# Nanobody design against a DUF1566 domain-containing protein from Paracoccaceae

Target sequence: MLLARKPFKKLNDYKAIVCAFAFLAPSTHAVSANSSKTYFSKGPVAVDVMEGLEWMRCSIGQVWSDETCVGEPMQLHYAAISVVLERTLASSGEGWRLPTRKELIALIETNDEPPMINAKYFPATYAGSYWTADKNRFLANGHWVVNFYTGHSYGRAANTQSFAIRLVKDR

Starting nanobody, numbered sequentially like the target: DVQLQASGGGSVQAGGSLRLSCVASQNVDDFLFVGWYRQVPGSQRERVALIVGDIASYAGSVEGRFTISRDNAKNSIYLQMNNLKPEDSAVYYCRAYDFREYWGQGTQVTVSS

The predicted pose of the binder on its target:
């Protein structure tokens, strides 16, 4: 069930669910499409206290400047990821890594316009696919990506494709 | 601070070649990636070529004609541009990135018909 403060847009019907709005208690079990996840901001880092994670707010290729991300979110080959991680460790001294599919999906938020992410915390996110750490167990050399234009994940990415990178670390 | 200096631009007839150079104030291997970009007046700067580690990649419009390379002993990045076309005319910039970005000064490439 989707609950919104904004005008409800009609969906292709499907599975109809409608409810009372201004009085809805916070759901303890569901992330409604109308709820935005919040983070603790630490400059270029967004802290997810509940999941014990810290996210880079900018995509690789961008620079944190004036409380936002400027520049090109670079799309890189899968093989470049190990270089990115090695150089990030050397530069920061911290264990930044590629997010899992589940972790990156948790950043998805449905918006009226792409990218499908909370731009307050993740400004200038590339409205396209990002690499995950997860391989597709049913497809040799298939990788999962999360697409912030569509708000969905896809498991058929090939090593020869280029996609954006957002790094995460455990707290 | 990091400084980049691009050079090697000039005028050439279509079908010709040029080699661009970019000298960095530090070892090129210290950057996460280095690359070449170009800009035509009134347009956004576009990526031409990129190196991440030992992996080079190219814009589709230049693939097979341009080659990016580096020489760590000379702190230099190169762009060999072969079979040049009038649409390759632009100001070319080198870029280095290590969570901060650094741009060289532009060098003009002009390809006449």
């Amino acid at each position: 069930m989707l609950l919104a403060r904004k005008p409800f847009k009609k969906l292709n019907d499907y599975k109809a669910i409608v409810c009372a709005f201004a009085f809805l208690a916070p759901s303890t079990h569901a992330v409604s499409a109308n709820s935005s996840k919040t983070y603790f901001s630490k400059g270029p880092v967004a802290v997810d206290v509940m999941e014990g994670l810290e996210w880079m707010r900018c995509s690789i290729g961008q620079v944190w400047s004036d409380e936002t991300c400027v520049g090109e979110p670079m799309q890189l080959h899968y093989a470049a990821i190990s270089v990115v991680l090695e150089r990030t460790l050397a530069s920061s001294g911290e264990g930044w890594r590629l997010p899992t599919r589940k972790e990156l999906i948790a950043l998805i938020e449905t918006n009226d316009e792409p990218p499908m992410i909370n731009a307050k915390y993740f400004p200038a996110t590339y409205a396209g696919s990002y690499w995950t750490a997860d391989k597709n167990r049913f497809l040799a050399n298939g990788h999962w990506v999360v697409n912030f234009y569509t708000g969905h994940s896809y498991g058929r990415a090939a090593n020869t494709q280029s996609f954006a990178i957002r790094l995460v670390k455990d707290r | 601070d990091v400084q980049l200096q691009a050079s090697g631009g000039g005028s050439v007839q279509a079908g010709g070649s040029l080699r661009l150079s970019c000298v960095a104030s530090q070892n090129v291997d210290d950057f996460l990636f280095v690359g070449w970009y170009r800009q035509v007046p009134g347009s956004q700067r576009e990526r031409v070529a990129l190196i991440v580690g030992d992996i080079a990649s190219y814009a589709g419009s230049v693939e097979g004609r341009f080659t990016i390379s580096r020489d760590n002993a000379k702190n230099s990045i190169y762009l060999q541009m072969n079979n040049l076309k009038p649409e390759d005319s632009a100001v070319y910039y080198c870029r280095a990135y290590d969570f901060r970005e650094y741009w060289g000064q532009g060098t003009q490439v002009t390809v006449s018909s």

Every structure and binding outcome here comes from prediction, and none from measurement.

## Round 1

What happens when the binder takes p.Ile55Val in CDR2 and p.Arg95Ser in CDR3?

Predicted affinity is higher, and this becomes the parent sequence. Ile55 lay against target Ala79 and Ala80, while the smaller Val55 meets helix residues Ala80 and Val83. Ser95 gives up arginine's hydrogen bond to the target's Gly61 backbone. The binder shifts, bringing its Leu32 onto target Thr88 and its Phe33 from target Met74 to Val63. Repositioning may explain the gain, but neither swap can be credited alone.

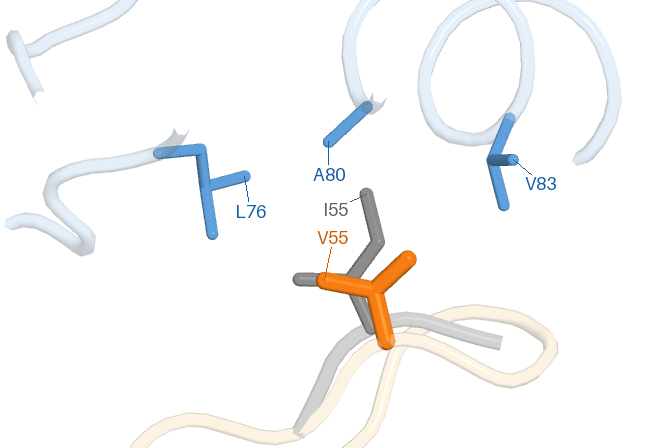
The p.Ile55Val swap near Leu76, Ala80 and Val83, with the old binder overlaid on the new pose, the old side chain gray, the new one orange and target residues blue. Here and below, any dashes link polar atoms that lie close in one sampled model; the description keeps to bonds found in a majority of the models.

## Round 2

How does p.Leu32Ile in CDR1 fare?

The calculation finds little difference, so the parent stays. Leu32 rests on target helix residues Arg87 and Thr88, and its isomer keeps only Thr88. New contacts may compensate: binder Asp30 makes a backbone hydrogen bond with target Ser91, and binder Phe99 reaches target Trp96.

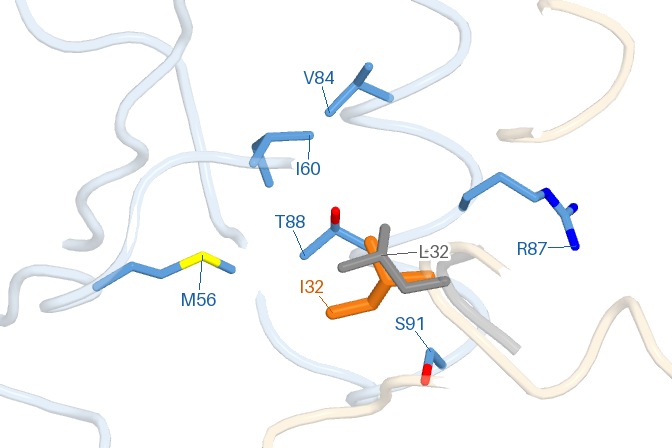
The p.Leu32Ile swap amid target Val84, Arg87, Thr88 and Ser91.

## Round 3

What does p.Leu32Tyr do at the same position?

It underperforms badly in silico and is dropped. Leucine fits against target Arg87 and Thr88, but with tyrosine the binder cannot be placed reliably. The larger, rigid ring may be too much for this space beside the helix.

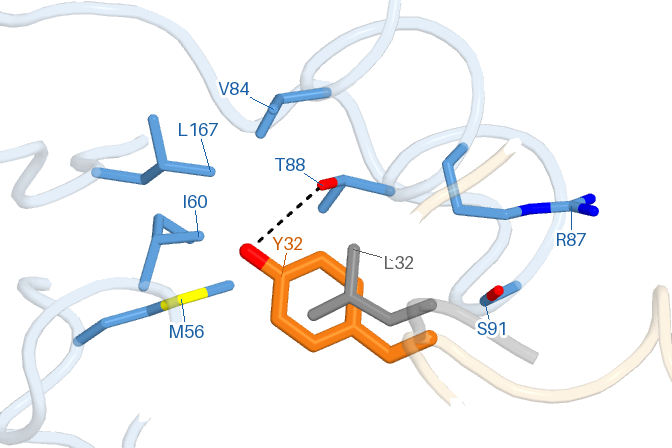
The p.Leu32Tyr swap near target Met56, Ile60, Arg87 and Thr88.

## Round 4

What follows from p.Phe33Ile, also in CDR1?

The calculation strongly disfavors it, and Phe33 is retained. The ring covered target Gly61 and Val63, whereas isoleucine settles on Met74 in a shifted pose. Binder Leu32 loses target Thr88, and binder Arg47 loses its hydrogen bond to the target's Glu72 backbone. The new hydrophobic contact may pull the binder into a poorer position.

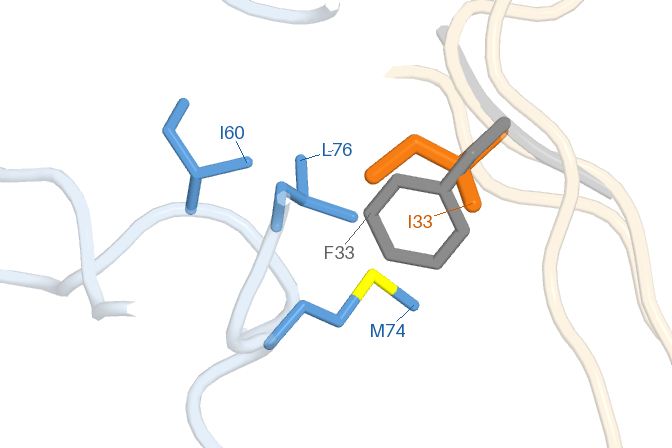
The p.Phe33Ile swap near target Ile60, Met74 and Leu76, with the old binder overlaid on the new pose.

## Round 5

How does the binder respond to p.Leu32Ala?

Predicted affinity is far lower, leaving the parent unchanged. No trustworthy pose emerges, and a methyl group probably cannot replace leucine's packing on target Arg87 and Thr88. Together with tyrosine, this suggests that position 32 needs a medium-sized hydrophobic side chain.

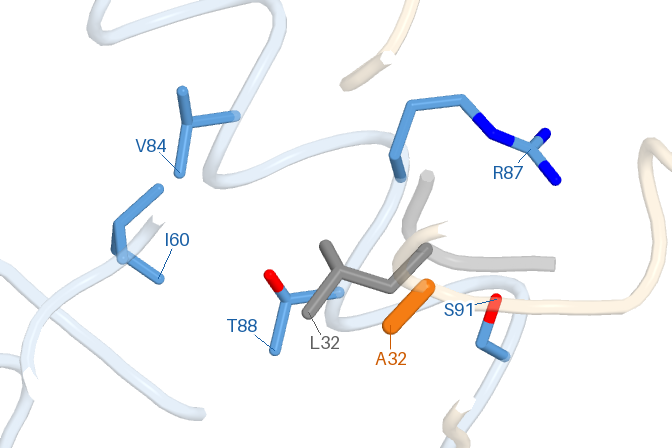
The p.Leu32Ala swap near target Val84, Arg87 and Thr88.

## Round 6

What is the effect of p.Tyr97Asp in CDR3?

The variant is greatly inferior by the score and is discarded. Tyr97 lies against target strand residues Val63 and Trp64 and hydrogen-bonds to the Trp64 backbone. With aspartate, the binder's placement becomes uncertain. A short, charged side chain probably offers neither the reach nor the nonpolar surface this strand suits.

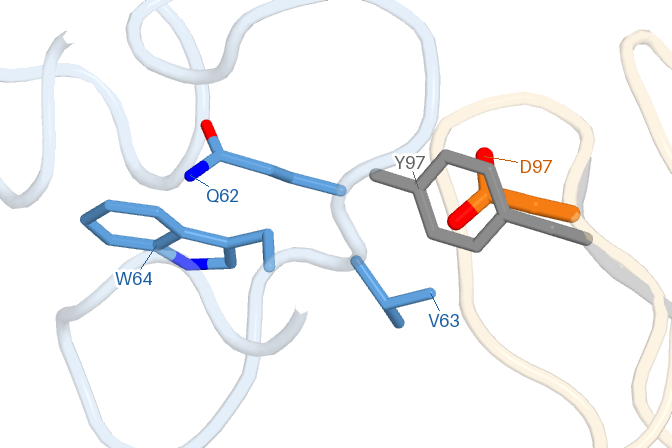
The p.Tyr97Asp swap beside target Gln62, Val63 and Trp64.

## Round 7

Where does p.Phe99Leu in CDR3 lead?

It outperforms the parent in silico and replaces it. Phe99 contacted target Met56 and Ser92, while Leu99 sits among Pro44, Met56 and Trp96. The smaller, more flexible side chain seems to fit this hydrophobic patch better. Binder Leu32 also trades target Arg87 for Met56, and binder Arg47 gains a hydrogen bond to the target's Gly61 backbone.

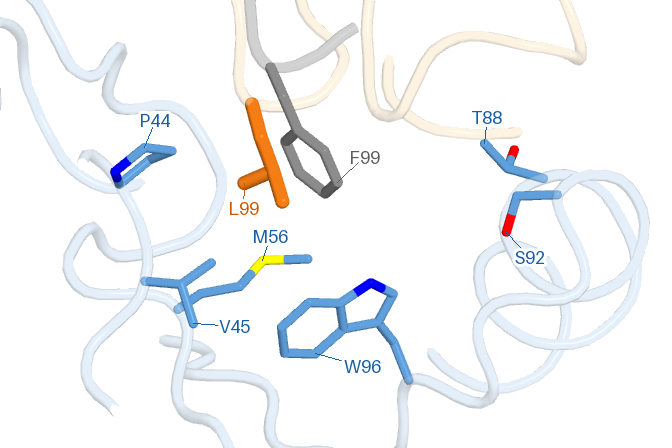
The p.Phe99Leu swap among target Pro44, Met56, Ser92 and Trp96.

## Round 8

With Leu99 in place, how does p.Leu32Ile behave?

This time it is heavily disfavored by the calculation, so Leu32 stays. Leucine reached target Met56, but isoleucine lies along Val84, Arg87 and Thr88. Binder Tyr97 loses its hydrogen bond to the target's Trp64 backbone, and binder Leu99 leaves target Pro44. These CDR3 losses may explain why a previously neutral swap is now costly.

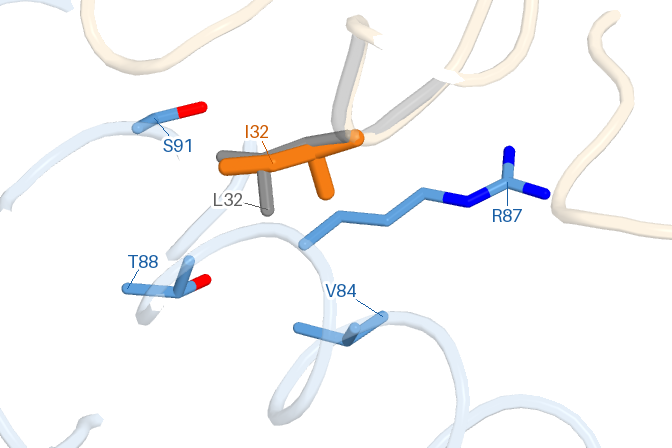
The p.Leu32Ile swap by target Val84, Arg87, Thr88 and Ser91, with the old binder overlaid on the new pose.

## Round 9

What comes of pairing p.Phe33Leu with p.Ser57Thr in CDR2?

Modelled affinity falls sharply, and neither swap is kept. Leu33 abandons target Gly61 and Val63 for Met74, where binder Ser57 had rested, and Thr57 only grazes target Gln75 and His77. The pose shifts, and binder Arg47 loses hydrogen bonds to the target backbone at Gly61 and Glu72. The resemblance to round 4 points toward position 33, although threonine may contribute.

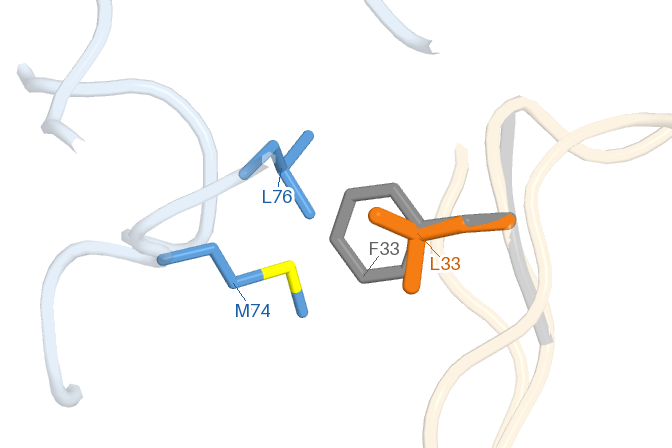
The p.Phe33Leu swap near target Met74 and Leu76, with the old binder overlaid on the new pose.

## Round 10

What does p.Arg100Gly in CDR3 bring?

It underperforms in silico, so Arg100 remains. Neither residue touches the target consistently, and the contacts offer no clear explanation. Glycine may loosen the loop that presents the binder's Tyr97 and Leu99.

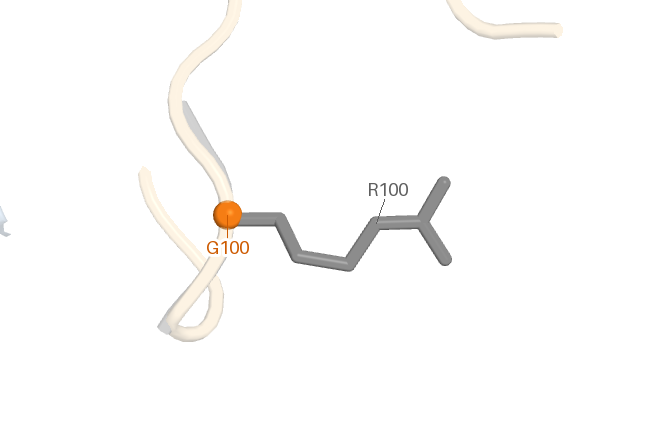
The p.Arg100Gly swap, with no target residue close enough to draw.

## Round 11

How does p.Val34Met in CDR1 compare?

Predicted affinity is essentially unchanged, and the parent stands. Neither valine nor methionine makes a lasting target contact, consistent with a position that tolerates either hydrophobic residue.

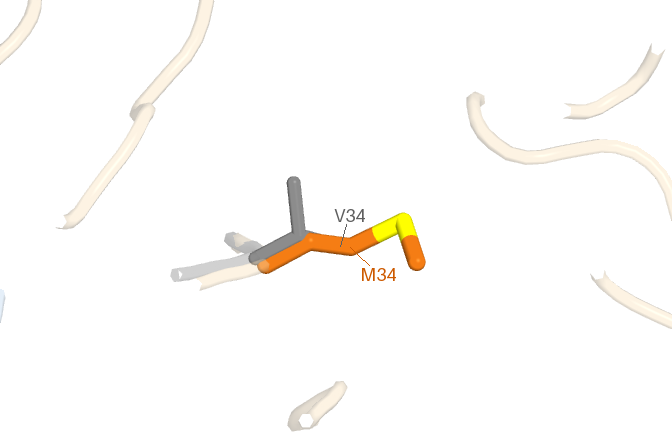
The p.Val34Met swap, with no target residue in drawing range.

## Round 12

What results from p.Asp29Gln in CDR1?

The variant is inferior by the score and is set aside. Asp29 forms a salt bridge with target Arg87 and a backbone hydrogen bond with Ser91. Neutral glutamine merely brushes target Thr88, Ser91 and Ser92, so losing the charge pairing is a plausible cause.

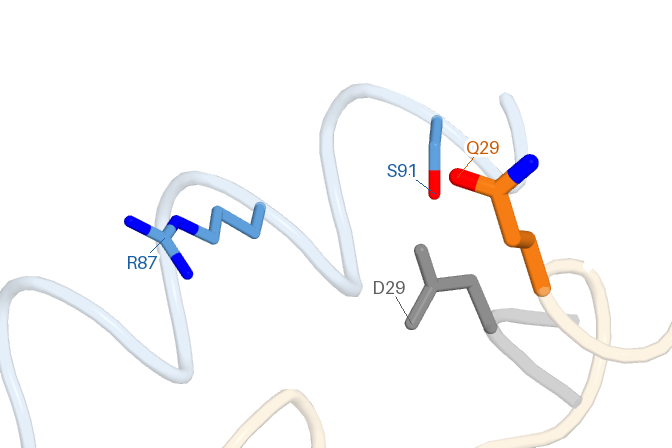
The p.Asp29Gln swap beside target Arg87 and Ser91.

## Round 13

How do p.Phe33Thr and the CDR2 swap p.Val52Leu fare together?

They come out about level with the parent in silico and are not adopted. Thr33 gives up the ring's contacts with target Gly61 and Val63 without finding others. Leu52 keeps valine's contacts with target Met74 and Val84 and exchanges Ile60 for Val83. Leucine may compensate, or threonine may be harmless because it does not settle on Met74. Either way, the ring is dispensable in this combination.

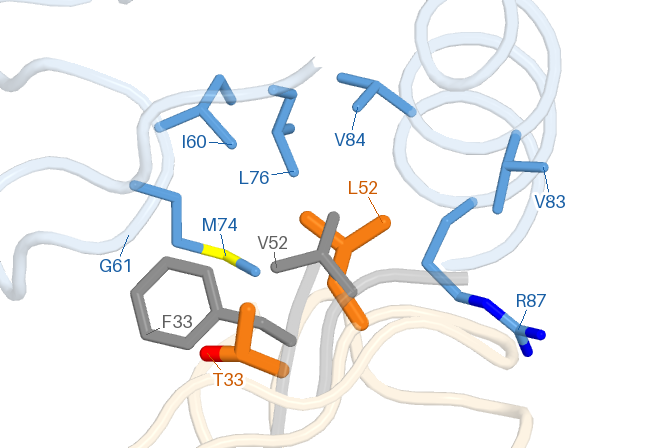
The p.Phe33Thr and p.Val52Leu swaps near target Gly61, Met74, Val83 and Val84.

## Round 14

What happens with p.Ala56Thr in CDR2?

The calculation favors it, making this the new parent sequence. Binder Ala56 only skimmed target Met74, and threonine has no persistent partner, so the benefit is presumably indirect. Target Arg87 gains backbone hydrogen bonds with binder Asp29 and Phe31, contacts binder Leu32, and no longer has the like-charged binder Arg70 nearby. Relief of that repulsion may help, though the cause is uncertain.

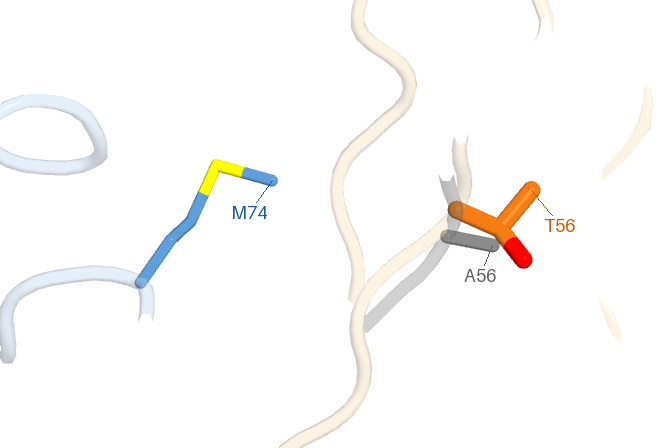
The p.Ala56Thr swap near target Met74.

## Round 15

What is the result of combining p.Leu32Ile with p.Val55Ile?

The pair is superior by the score and is carried forward. Ile32 keeps target Thr88 but releases Arg87, while Ile55 covers target Ala80 and Val83 as valine did. Binder Asp30 gains a backbone hydrogen bond with target Ser91, and binder Phe31 loses one with Arg87. Isoleucine's extra carbon at 55 may improve packing, but the swaps cannot be separated. Isoleucine at 32 evidently depends on the surrounding sequence.

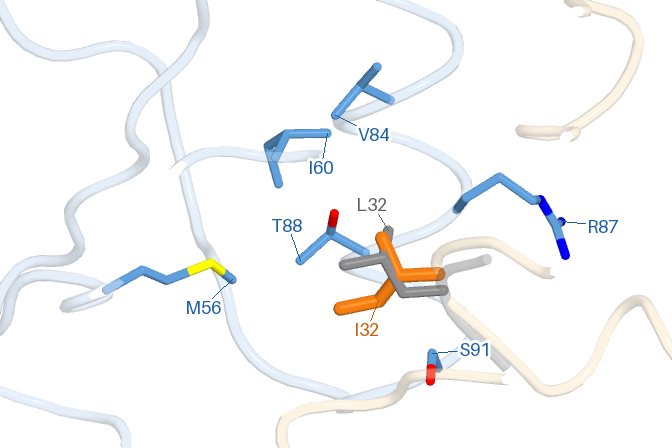
The p.Leu32Ile swap amid target Val84, Arg87, Thr88 and Ser91.

## Round 16

What do p.Asp54His in CDR2 and p.Leu99Trp do together?

Predicted affinity is much lower, and both are rejected. Asp54 lightly touched target Val83, and histidine holds no contact. Trp99 leaves target Pro44 and Trp96, lying instead against Met56, Ser59, Ile60, Thr88 and Leu167 and hydrogen-bonding to Thr88. The binder adopts a different pose, perhaps because the indole is too bulky for leucine's niche, though histidine may share responsibility.

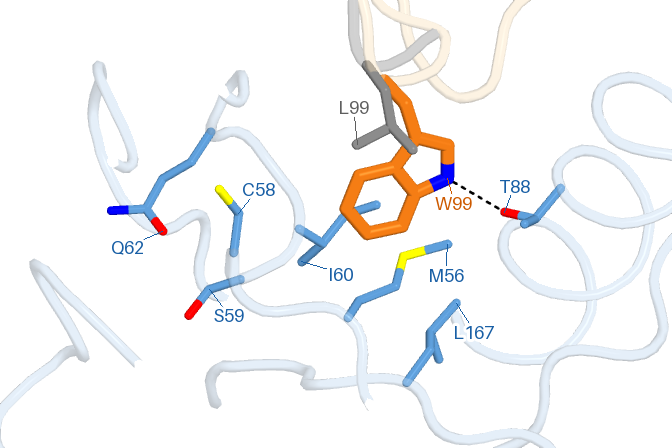
The p.Leu99Trp swap near target Met56, Ile60, Thr88 and Leu167, with the old binder overlaid on the new pose.

## The resulting design

The best design overall comes from round 15: DVQLQASGGGSVQAGGSLRLSCVASQNVDDFIFVGWYRQVPGSQRERVALIVGDITSYAGSVEGRFTISRDNAKNSIYLQMNNLKPEDSAVYYCSAYDLREYWGQGTQVTVSS

It carries p.Leu32Ile, p.Ala56Thr, p.Arg95Ser and p.Phe99Leu, with position 55 back at isoleucine. It far outperforms the starting nanobody in silico, and its interface is predicted with confidence.

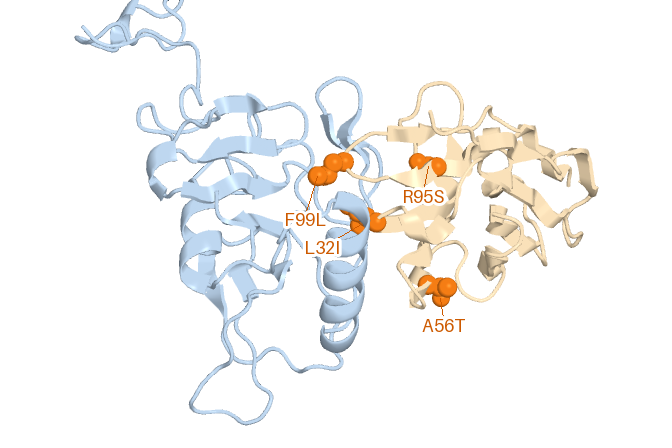
The whole final complex, with the target pale blue, the binder pale orange and side chains that differ from the start as orange spheres.

## What this target wants

In CDR3, the predictions favor leucine at 99 for the target's Pro44, Met56 and Trp96 patch, and tyrosine at 97 for packing and hydrogen bonding along Val63 and Trp64.

Along the target helix, they favor medium-sized aliphatic residues: leucine or, depending on context, isoleucine at binder position 32, with Val52 and Ile55 covering the stretch around target Val83. Aspartate is preferred to glutamine at binder position 29 near target Arg87, although the final model shows only a backbone hydrogen bond there. Between helix and strand, binder Phe33 covers target Gly61 and Val63, while framework Arg47 holds the target's Glu72 to Met74 loop. Binder Thr56 is favored without a steady contact of its own.

The calculations argue against alanine or tyrosine at binder position 32, isoleucine at 33, aspartate at 97 and glycine at 100. Leucine at 33 and tryptophan at 99 are also suspect, though each appears only alongside another swap.